Side-chain replacements in a nanobody against a DUF7661 protein

The surface covered by this nanobody consisted mainly of a helical stretch, where acidic and hydrophobic side chains lay close together, and the loop leading into it. The target was a DUF7661 domain-containing protein from Oxalobacteraceae, possibly one domain of the full protein. None of these binders was made or assayed, so all structures and binding effects are computed predictions.

Target sequence: MPAIKFNVFGRLVQVVHTAEGWRSYYPGADGKRRPASFIIPDFIEEDELVQYLGDLFHESASPGNPEVLRLD

Starting nanobody: QVQLVESGGGVVQPGRSLRLSCAASGSVFQIIIYGWYRQAPGKQRELVASIRILSGKTNYADSVKGRFTISRDNSKNTMYLQMNSLKPEDTAVYYCYAAAAIRSSGGGPVSYTYWGQGTQVTVSS

The two are predicted to dock like this:
């Protein structure tokens, strides 16, 4: 499945739906993504990911980066 | 680390009510979402209800809508499941579940899922 990409209060995050649930990654400077250290419960639907990531990262919000955005 | 402890299970007659509690404890954590799962003998474990802690948004399995209510008390790090109009098919071990963030000094949030040990609910026919 293709990765779903987000800008989470200024941090880039990729999420992939697999047979084992959601897998999360941070893109690396070398062009390779690395596993992120957070968990998205498998019952979270794709259209809920923005809100879930906003809840999880809520303390990273700042005036310069005030929101979670889904990217294409 | 986060530890989850359930309470409130028991044996009741059909049509009666029970209230389950799940207390979370540990050092330096933020609960993101609570859930109640249940598992009846010979069946797969299923999500019964969930609640997002910051928004308060809830979700329920179709089989319990209108009968069960999940809620939380953030000051006590405790969630509840009010189970009304209980039926024999609600008989199961009920587990509390949490996704919790544990901060790391090196960057973004670290999170894990945690499970309680389960509490038996038996609705006698």
């Amino acid at each position: 499945m293709p990765a779903i990409k987000f800008n989470v209060f200024g941090r880039l995050v990729q999420v992939v739906h697999t047979a084992e649930g959601w897998r999360s990654y941070y893109p690396g400077a070398d062009g390779k993504r690395r596993p992120a250290s957070f968990i998205i419960p498998d019952f979270i639907e794709e259209d809920e990911l923005v809100q879930y990531l906003g809840d999880l990262f809520h303390e990273s919000a700042s005036p310069g980066n005030p929101e979670v955005l889904r990217l294409d | 680390q986060v530890q989850l402890v359930e309470s409130g299970g028991g044996v009741v007659q059909p049509g009666r009510s029970l209230r389950l509690s799940c207390a979370a404890s540990g050092s330096v954590f933020q609960i993101i979402i609570y859930g109640w799962y249940r598992q009846a003998p010979g069946k797969q474990r299923e999500l019964v209800a969930s609640i997002r802690i910051l928004s308060g948004k809830t979700n329920y399995a179709d089989s319990v809508k209108g009968r069960f209510t999940i809620s939380r008390d953030n000051s006590k790090n405790t969630m509840y499941l009010q189970m009304n109009s209980l039926k024999p098919e609600d008989t199961a071990v009920y587990y509390c579940y949490a996704a919790a963030a544990i901060r790391s000094s090196g960057g973004g949030p670290v999170s894990y899922t945690y499970w309680g040990q389960g509490t038996q609910v038996t609705v006698s026919s």

Numbering runs sequentially along each chain and follows no antibody scheme. A script chose the replacements, always in the nanobody, and each candidate was built on and compared with the best so far, called the working design.

1. The first candidate had leucine in place of Ile33, glycine in place of Tyr97 and aspartate in place of Ser111. The predicted loss was large, and no reliable complex emerged. Ile33 and Tyr97 had both rested against the target's Phe43, while Ser111 had hydrogen-bonded to the target's loop at Ser37 and Ile39. Stripping away a ring or adding a charge there could each have been costly.

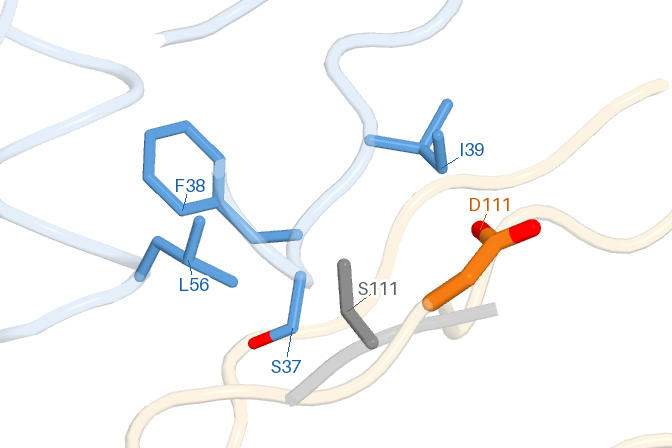
Aspartate in place of Ser111 near the target's Ser37, Phe38, Ile39 and Leu56, with the old side chain gray, the new one orange and target residues blue. The close-ups each come from a single predicted structure, whose polar contacts are dashed; only those that persist from model to model count as bonds in the text.

2. Valine in place of Ile32, in CDR1, left predicted binding about the same, and the starting design stayed. Although one carbon smaller, valine still reached the target's Tyr52 and Leu56. Nearby, the target's Glu48 exchanged a salt bridge with the binder's Arg52 for a hydrogen bond with the binder's Asn59.

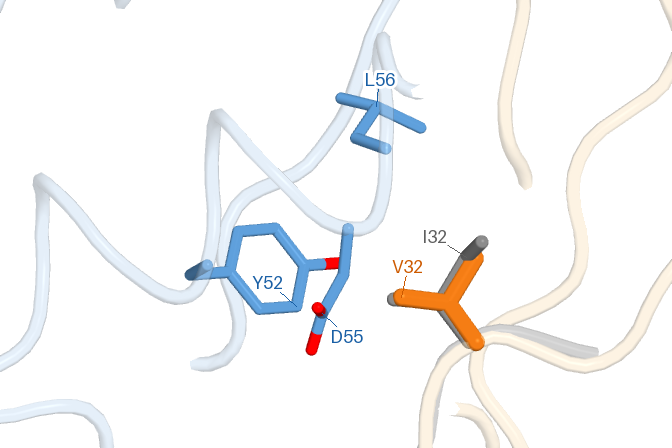
Valine in place of Ile32, with the target's Tyr52, Asp55 and Leu56.

3. With threonine in place of Ile32, tyrosine in place of Arg52 and alanine in place of Pro109, the nanobody was far less likely to bind, by the model. Its position became uncertain. Weaker hydrophobic cover of the target's Tyr52, Leu56 and Phe57 may have contributed, as may removing the charge that had paired with the target's Glu48.

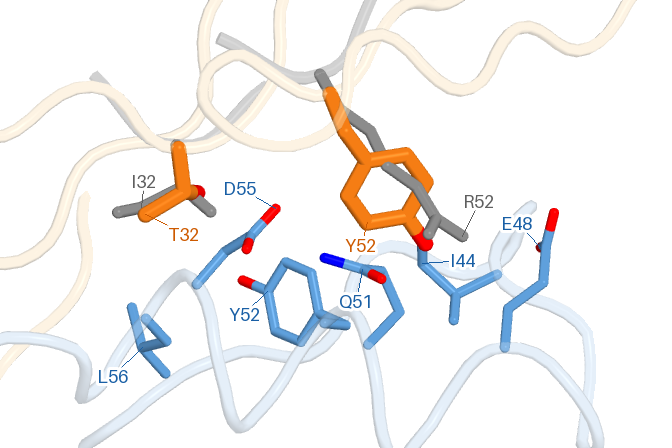
Tyrosine in place of Arg52 and threonine in place of Ile32, beside the target's Glu48, Tyr52 and Leu56.

4. Valine in place of Ile32, phenylalanine in place of Leu54 and glycine in place of Ala101 brought a large predicted loss, with no dependable binding geometry. Since the valine had been tolerated alone, suspicion fell on the other two or the combination. Leu54 had lain against the target's Asp55 and His58, and glycine may have loosened CDR3.

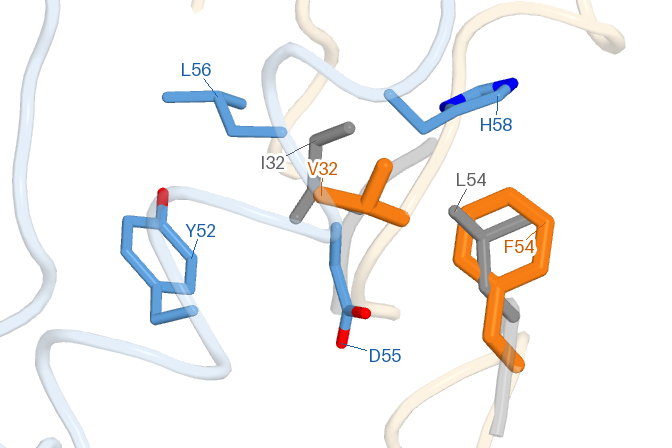
Valine in place of Ile32 and phenylalanine in place of Leu54, near the target's Tyr52, Asp55, Leu56 and His58.

5. Arginine in place of Gln30 gave a predicted gain and entered the working design. The glutamine had only grazed the target's His58. Arginine formed a salt bridge with the target's Glu59 and hydrogen bonds to the backbone at Asp55 and Leu56, suggesting that a long, positive hydrogen-bond donor suited this acidic part of the helix. The binder's Arg52 also switched partners, from the target's Glu48 to Asp55.

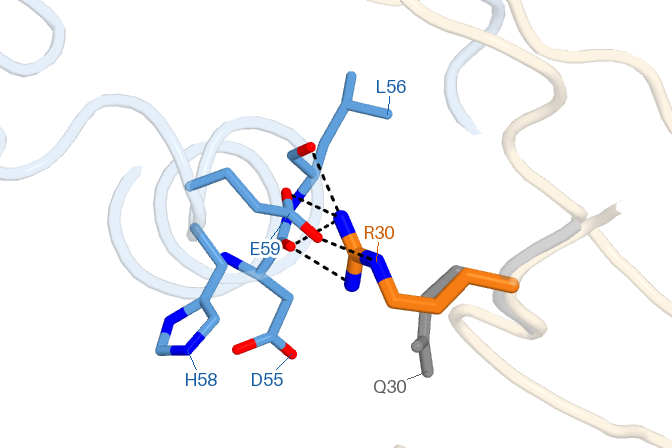
Arginine in place of Gln30, with the target's Asp55, Leu56, His58 and Glu59.

6. Next came tyrosine in place of Phe29, tryptophan in place of Arg52 and arginine in place of Leu54. This candidate was more likely to bind, by the model, and became the working design. Tyrosine's hydroxyl allowed a new hydrogen bond to the target's Glu59, although the binder's Arg30 lost its bridge there. Tryptophan spread across the target's Ile44, Glu48, Gln51 and Tyr52, while Arg54 took over the salt bridge to the target's Asp55. The binder thus seemed to add buried surface while keeping that charge pair, but the credit could not be divided.

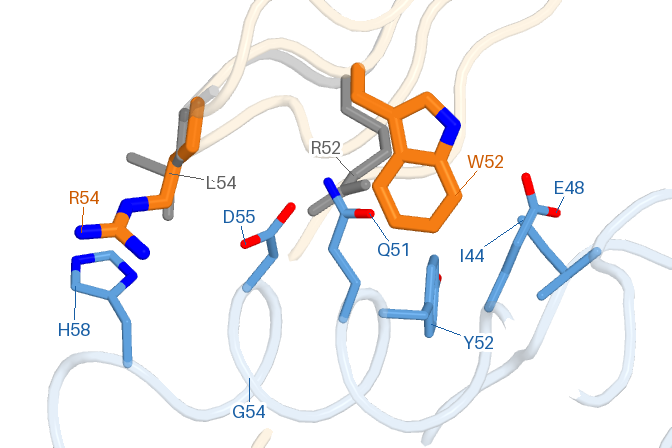
Tryptophan in place of Arg52 and arginine in place of Leu54, beside the target's Ile44, Glu48, Gln51, Tyr52 and Asp55.

7. Valine in place of Pro109, in CDR3, made no appreciable predicted difference and was not adopted. Both compact, nonpolar side chains covered the target's Leu56 and Phe57, so proline's ring appeared dispensable. A salt bridge from the binder's Arg103 to the target's Glu59 formed without evident benefit.

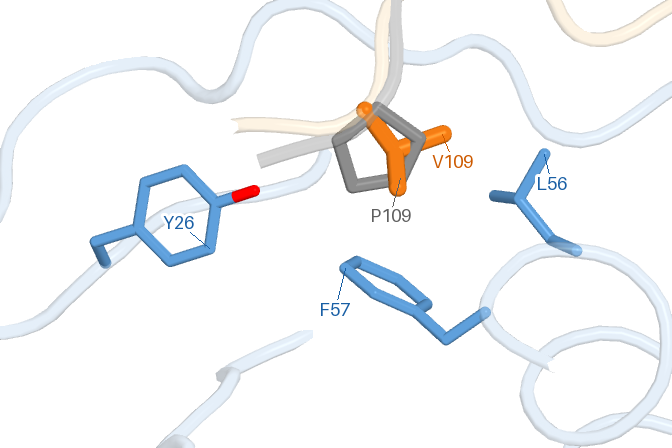
Valine in place of Pro109, with the target's Tyr26, Leu56 and Phe57.

8. Glutamine in place of Trp52, arginine in place of Ser55 and aspartate in place of Gly107 produced a predicted loss. Arg55 formed a salt bridge with the target's Asp55, and Asp107 another with the target's Arg34. Glutamine, however, only skimmed the patch that tryptophan had covered, and the new charge pairs perhaps could not make up for that.

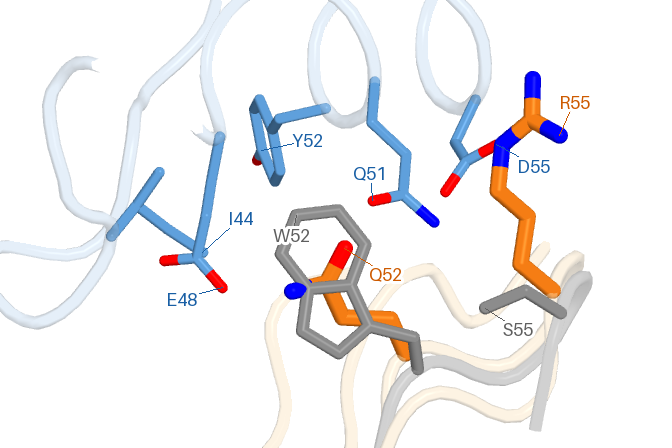
Glutamine in place of Trp52 and arginine in place of Ser55, near the target's Ile44, Glu48, Gln51, Tyr52 and Asp55.

9. Isoleucine in place of Ala101 made the nanobody more likely to bind, by the model, and was carried forward. Alanine had scarcely reached the target's Leu56, whereas isoleucine settled against it. With no other contacts changing, the likely explanation was that a larger hydrophobic side chain filled a gap.

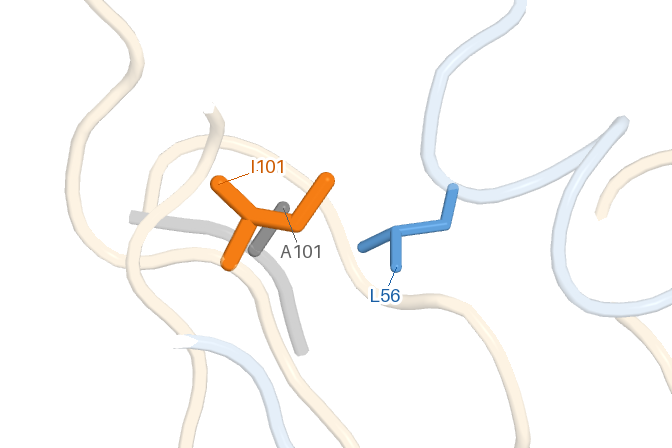
Isoleucine in place of Ala101, with the target's Leu56.

10. Tryptophan in place of Ile33, isoleucine in place of Ala99 and aspartate in place of Pro109 led to a large predicted loss. Aspartate gave up the target's Leu56 and Phe57 and sat near its Glu59, where like charges would repel. Ile99 reached the target's Tyr52, but Trp33 lost it, and the binder's Leu47 and Ser50 slipped off the target's Phe43, possibly through crowding.

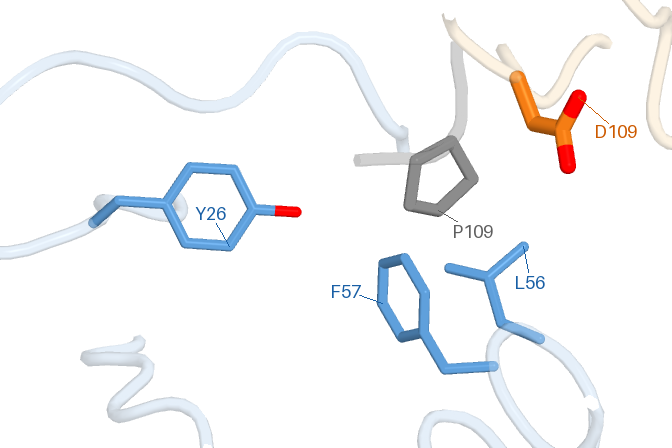
Aspartate in place of Pro109, with the target's Tyr26, Leu56 and Phe57.

11. A candidate with asparagine in place of Ile33, arginine in place of Ser50 and histidine in place of Tyr112 was much less likely to bind, by the model. Polar asparagine lost isoleucine's close fit against the target's Phe43 and Tyr52, a plausible cost. Arg50 bridged to the target's Glu48, but the binder's Lys57 lost its own bridge there. His112 made no lasting contact.

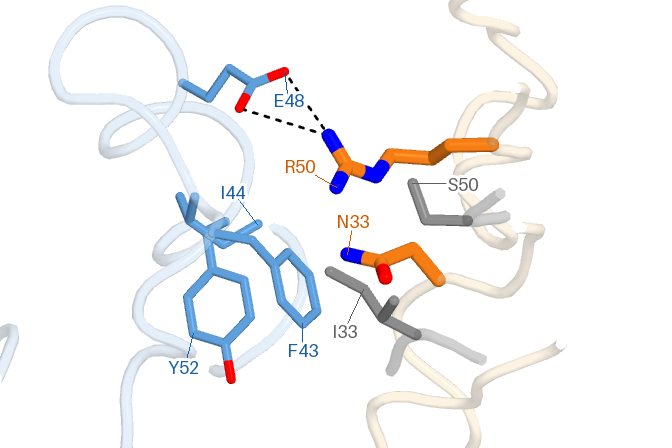
Asparagine in place of Ile33 and arginine in place of Ser50, near the target's Phe43, Ile44, Glu48 and Tyr52.

12. A predicted loss followed glycine in place of Arg30, arginine in place of Trp52 and serine in place of Tyr112. Glycine could not supply arginine's hydrogen bonds to the target's helix, and the binder's Tyr29 let go of the target's Glu59. Arg52 merely brushed tryptophan's former patch. Position 112 remained peripheral, so the first two replacements seemed the likelier causes.

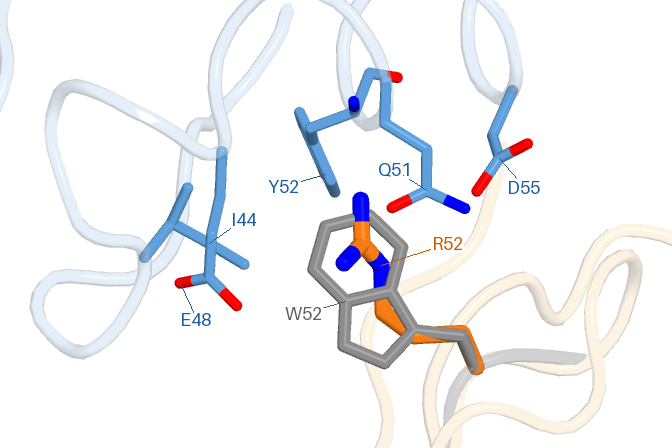
Arginine in place of Trp52, with the target's Ile44, Glu48, Gln51, Tyr52 and Asp55.

13. Phenylalanine in place of Arg54, tyrosine in place of Ser55 and serine in place of Gly108 left the nanobody less likely to bind, by the model. Tyr55 hydrogen-bonded to the target's helix backbone, and Ser108 to its Arg11. Phenylalanine could not keep the salt bridge to the target's Asp55, though the binder's Arg30 picked it up, and the binder's Ile32 left the target's Leu56. These mixed changes offered no clear explanation.

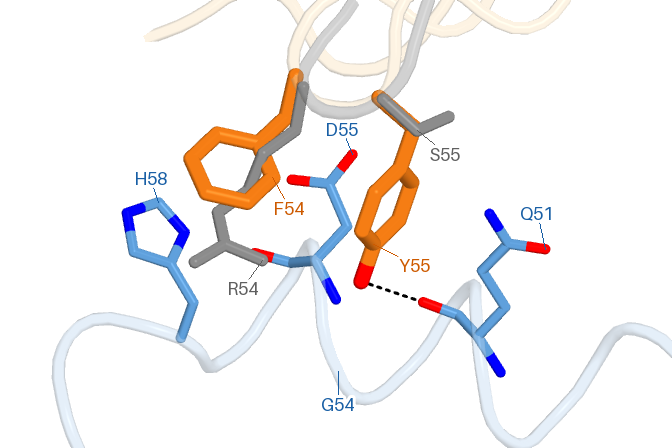
Phenylalanine in place of Arg54 and tyrosine in place of Ser55, beside the target's Gln51, Gly54, Asp55 and His58.

14. Arginine in place of Asn59, asparagine in place of Gly106 and alanine in place of Ser111 caused a large predicted loss. Arg59 gained salt bridges to the target's Asp47 and Glu48, but Asn106 lost glycine's backbone hydrogen bond to the target's Arg11. Alanine, lacking a hydroxyl, kept neither of serine's hydrogen bonds to the target's Ser37 and Ile39. CDR3 may have lost its anchorage.

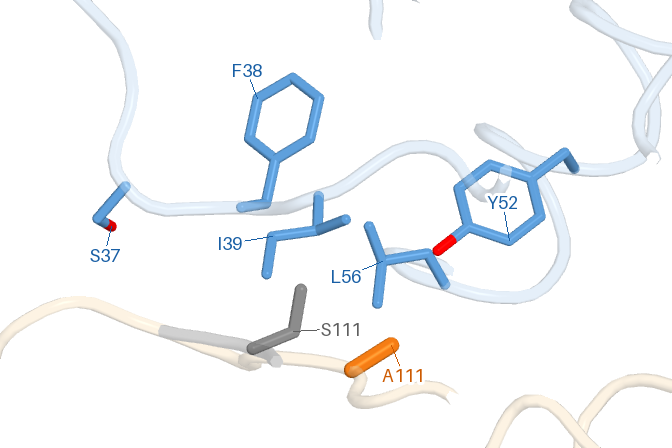
Alanine in place of Ser111, with the target's Ser37, Phe38, Ile39, Tyr52 and Leu56.

15. Tyrosine in place of Ser104, valine in place of Pro109 and aspartate in place of Thr113 yielded a predicted gain, and all three joined the working design. Where serine had made no stable contact, tyrosine lay against the target's Phe57 and Glu59 and hydrogen-bonded to Ser60 and the Phe57 backbone. The binder's Arg30 regained its bridge to the target's Glu59. Valine had earlier been neutral, and Asp113 drew back from the target's Ile39, making tyrosine the probable contributor, though it was never tried alone.

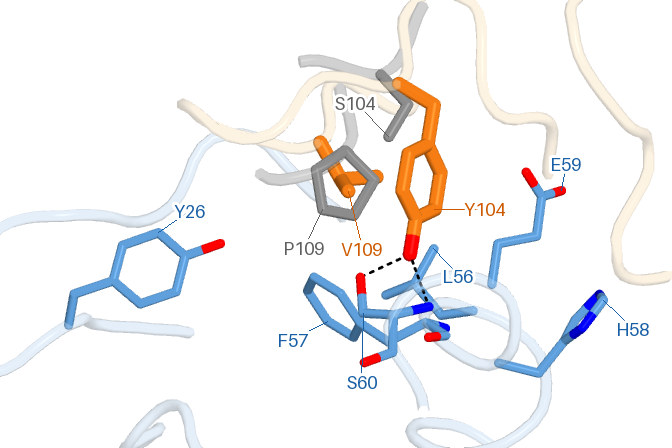
Valine in place of Pro109 and tyrosine in place of Ser104, near the target's Leu56, Phe57, Glu59 and Ser60.

16. Histidine in place of Val109 resulted in a predicted loss. It retained contact with the target's Leu56 and Phe57, but the binder's Tyr104 lost its hydrogen bond to the Phe57 backbone, and the binder's Tyr29 left the target's Glu59. The bulkier, more polar ring may have disturbed the surrounding fit.

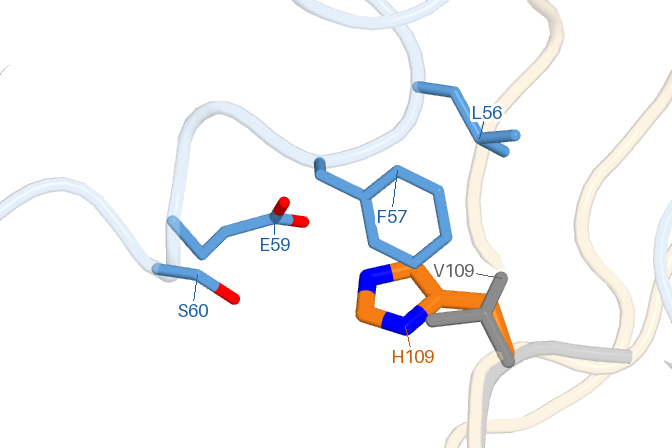
Histidine in place of Val109, with the target's Leu56, Phe57, Glu59 and Ser60.

17. With tryptophan in place of Ile32, tyrosine in place of Ser50 and alanine in place of Trp52, the predicted loss was large and no trustworthy arrangement was found. Big rings may not have fitted where smaller residues had met the target's Tyr52, Leu56 and Phe43, while alanine removed tryptophan's broad contact surface.

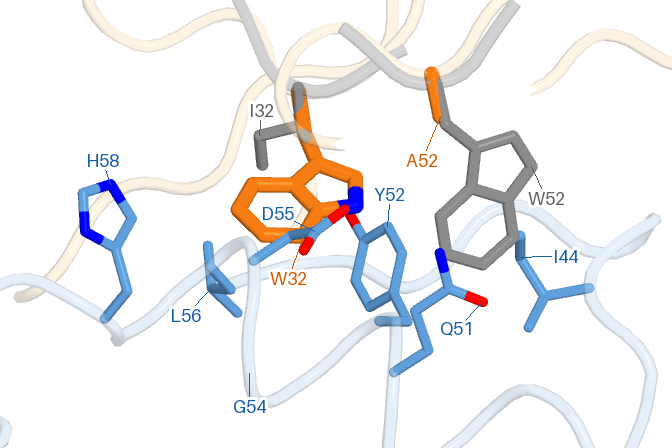
Tryptophan in place of Ile32 and alanine in place of Trp52, overlaid on the earlier design's pose near the target's Ile44, Gln51, Tyr52 and Leu56.

18. Lysine in place of Arg54, glutamine in place of Gly107 and glutamine in place of Val110 left the predicted likelihood of binding essentially unchanged, and the working design stood. Lysine still touched the target's Asp55 but lacked the salt bridge and the His58 contact, suggesting neither was essential. Both glutamines remained at the interface's fringe.

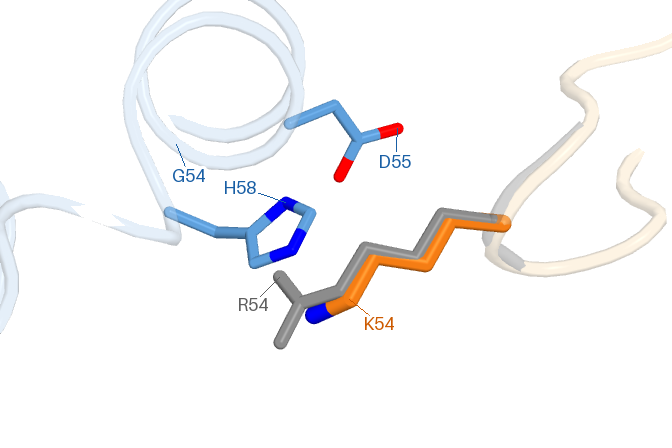
Lysine in place of Arg54, with the target's Gly54, Asp55 and His58.

19. Phenylalanine in place of Ile33, glutamate in place of Gly106 and phenylalanine in place of Tyr112 made binding far less likely, by the model, and left the complex poorly defined. A ring may have crowded isoleucine's site against the target's Phe43 and Tyr52, or glutamate may have upset the backbone that bonded to the target's Arg11.

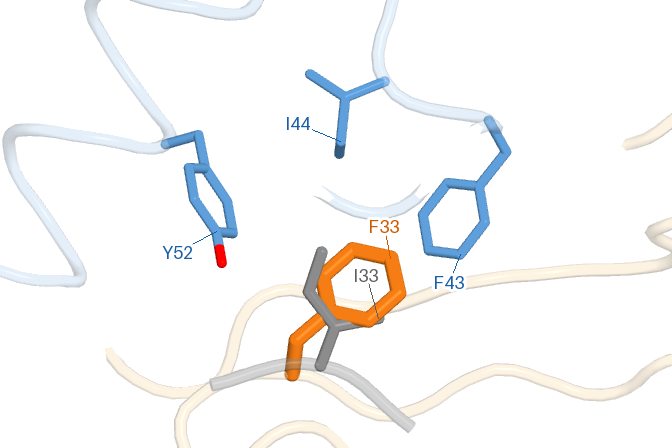
Phenylalanine in place of Ile33, with the target's Phe43, Ile44 and Tyr52.

The best design overall was candidate 15, with a confidently modelled interface and a large predicted gain over the start. It carried Tyr29, Arg30, Trp52, Arg54, Ile101, Tyr104, Val109 and Asp113.

Final nanobody: QVQLVESGGGVVQPGRSLRLSCAASGSVYRIIIYGWYRQAPGKQRELVASIWIRSGKTNYADSVKGRFTISRDNSKNTMYLQMNSLKPEDTAVYYCYAAAIIRYSGGGVVSYDYWGQGTQVTVSS

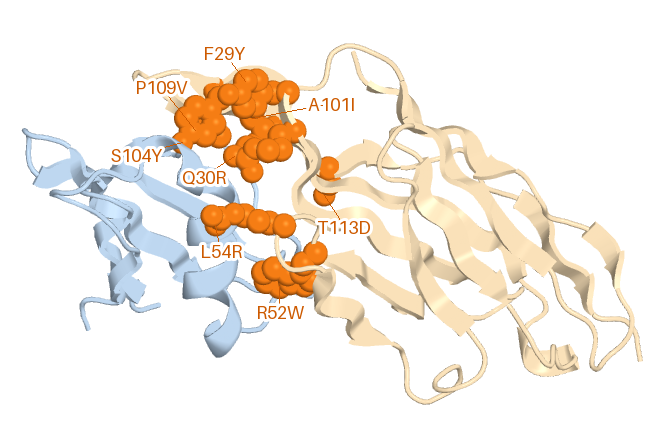
The whole final complex, with the target pale blue, the binder pale orange and side chains that differ from the start as orange spheres.

The predictions favored close hydrophobic cover of the target's Phe43, Tyr52, Leu56 and Phe57. On the binder, that meant aliphatic side chains at 32, 33 and 101, proline or valine at 109, and a broad tryptophan at 52, with Tyr37, Leu47, Ser50 and Tyr97 surrounding the target's Phe43. Along the acidic helix they favored arginine at binder position 30, alongside tyrosines at 29 and 104 and arginine or lysine at 54. They also favored keeping the binder's Ser111 and Gly106, which hydrogen-bonded to the target's loop and Arg11.

The predictions argued against bulky or polar replacements at binder positions 32 and 33, histidine or a negative charge at 109, and giving up Trp52, although most of this evidence came from combined replacements. Extra salt bridges did not rescue candidates that had lost close packing or hydrogen bonds elsewhere.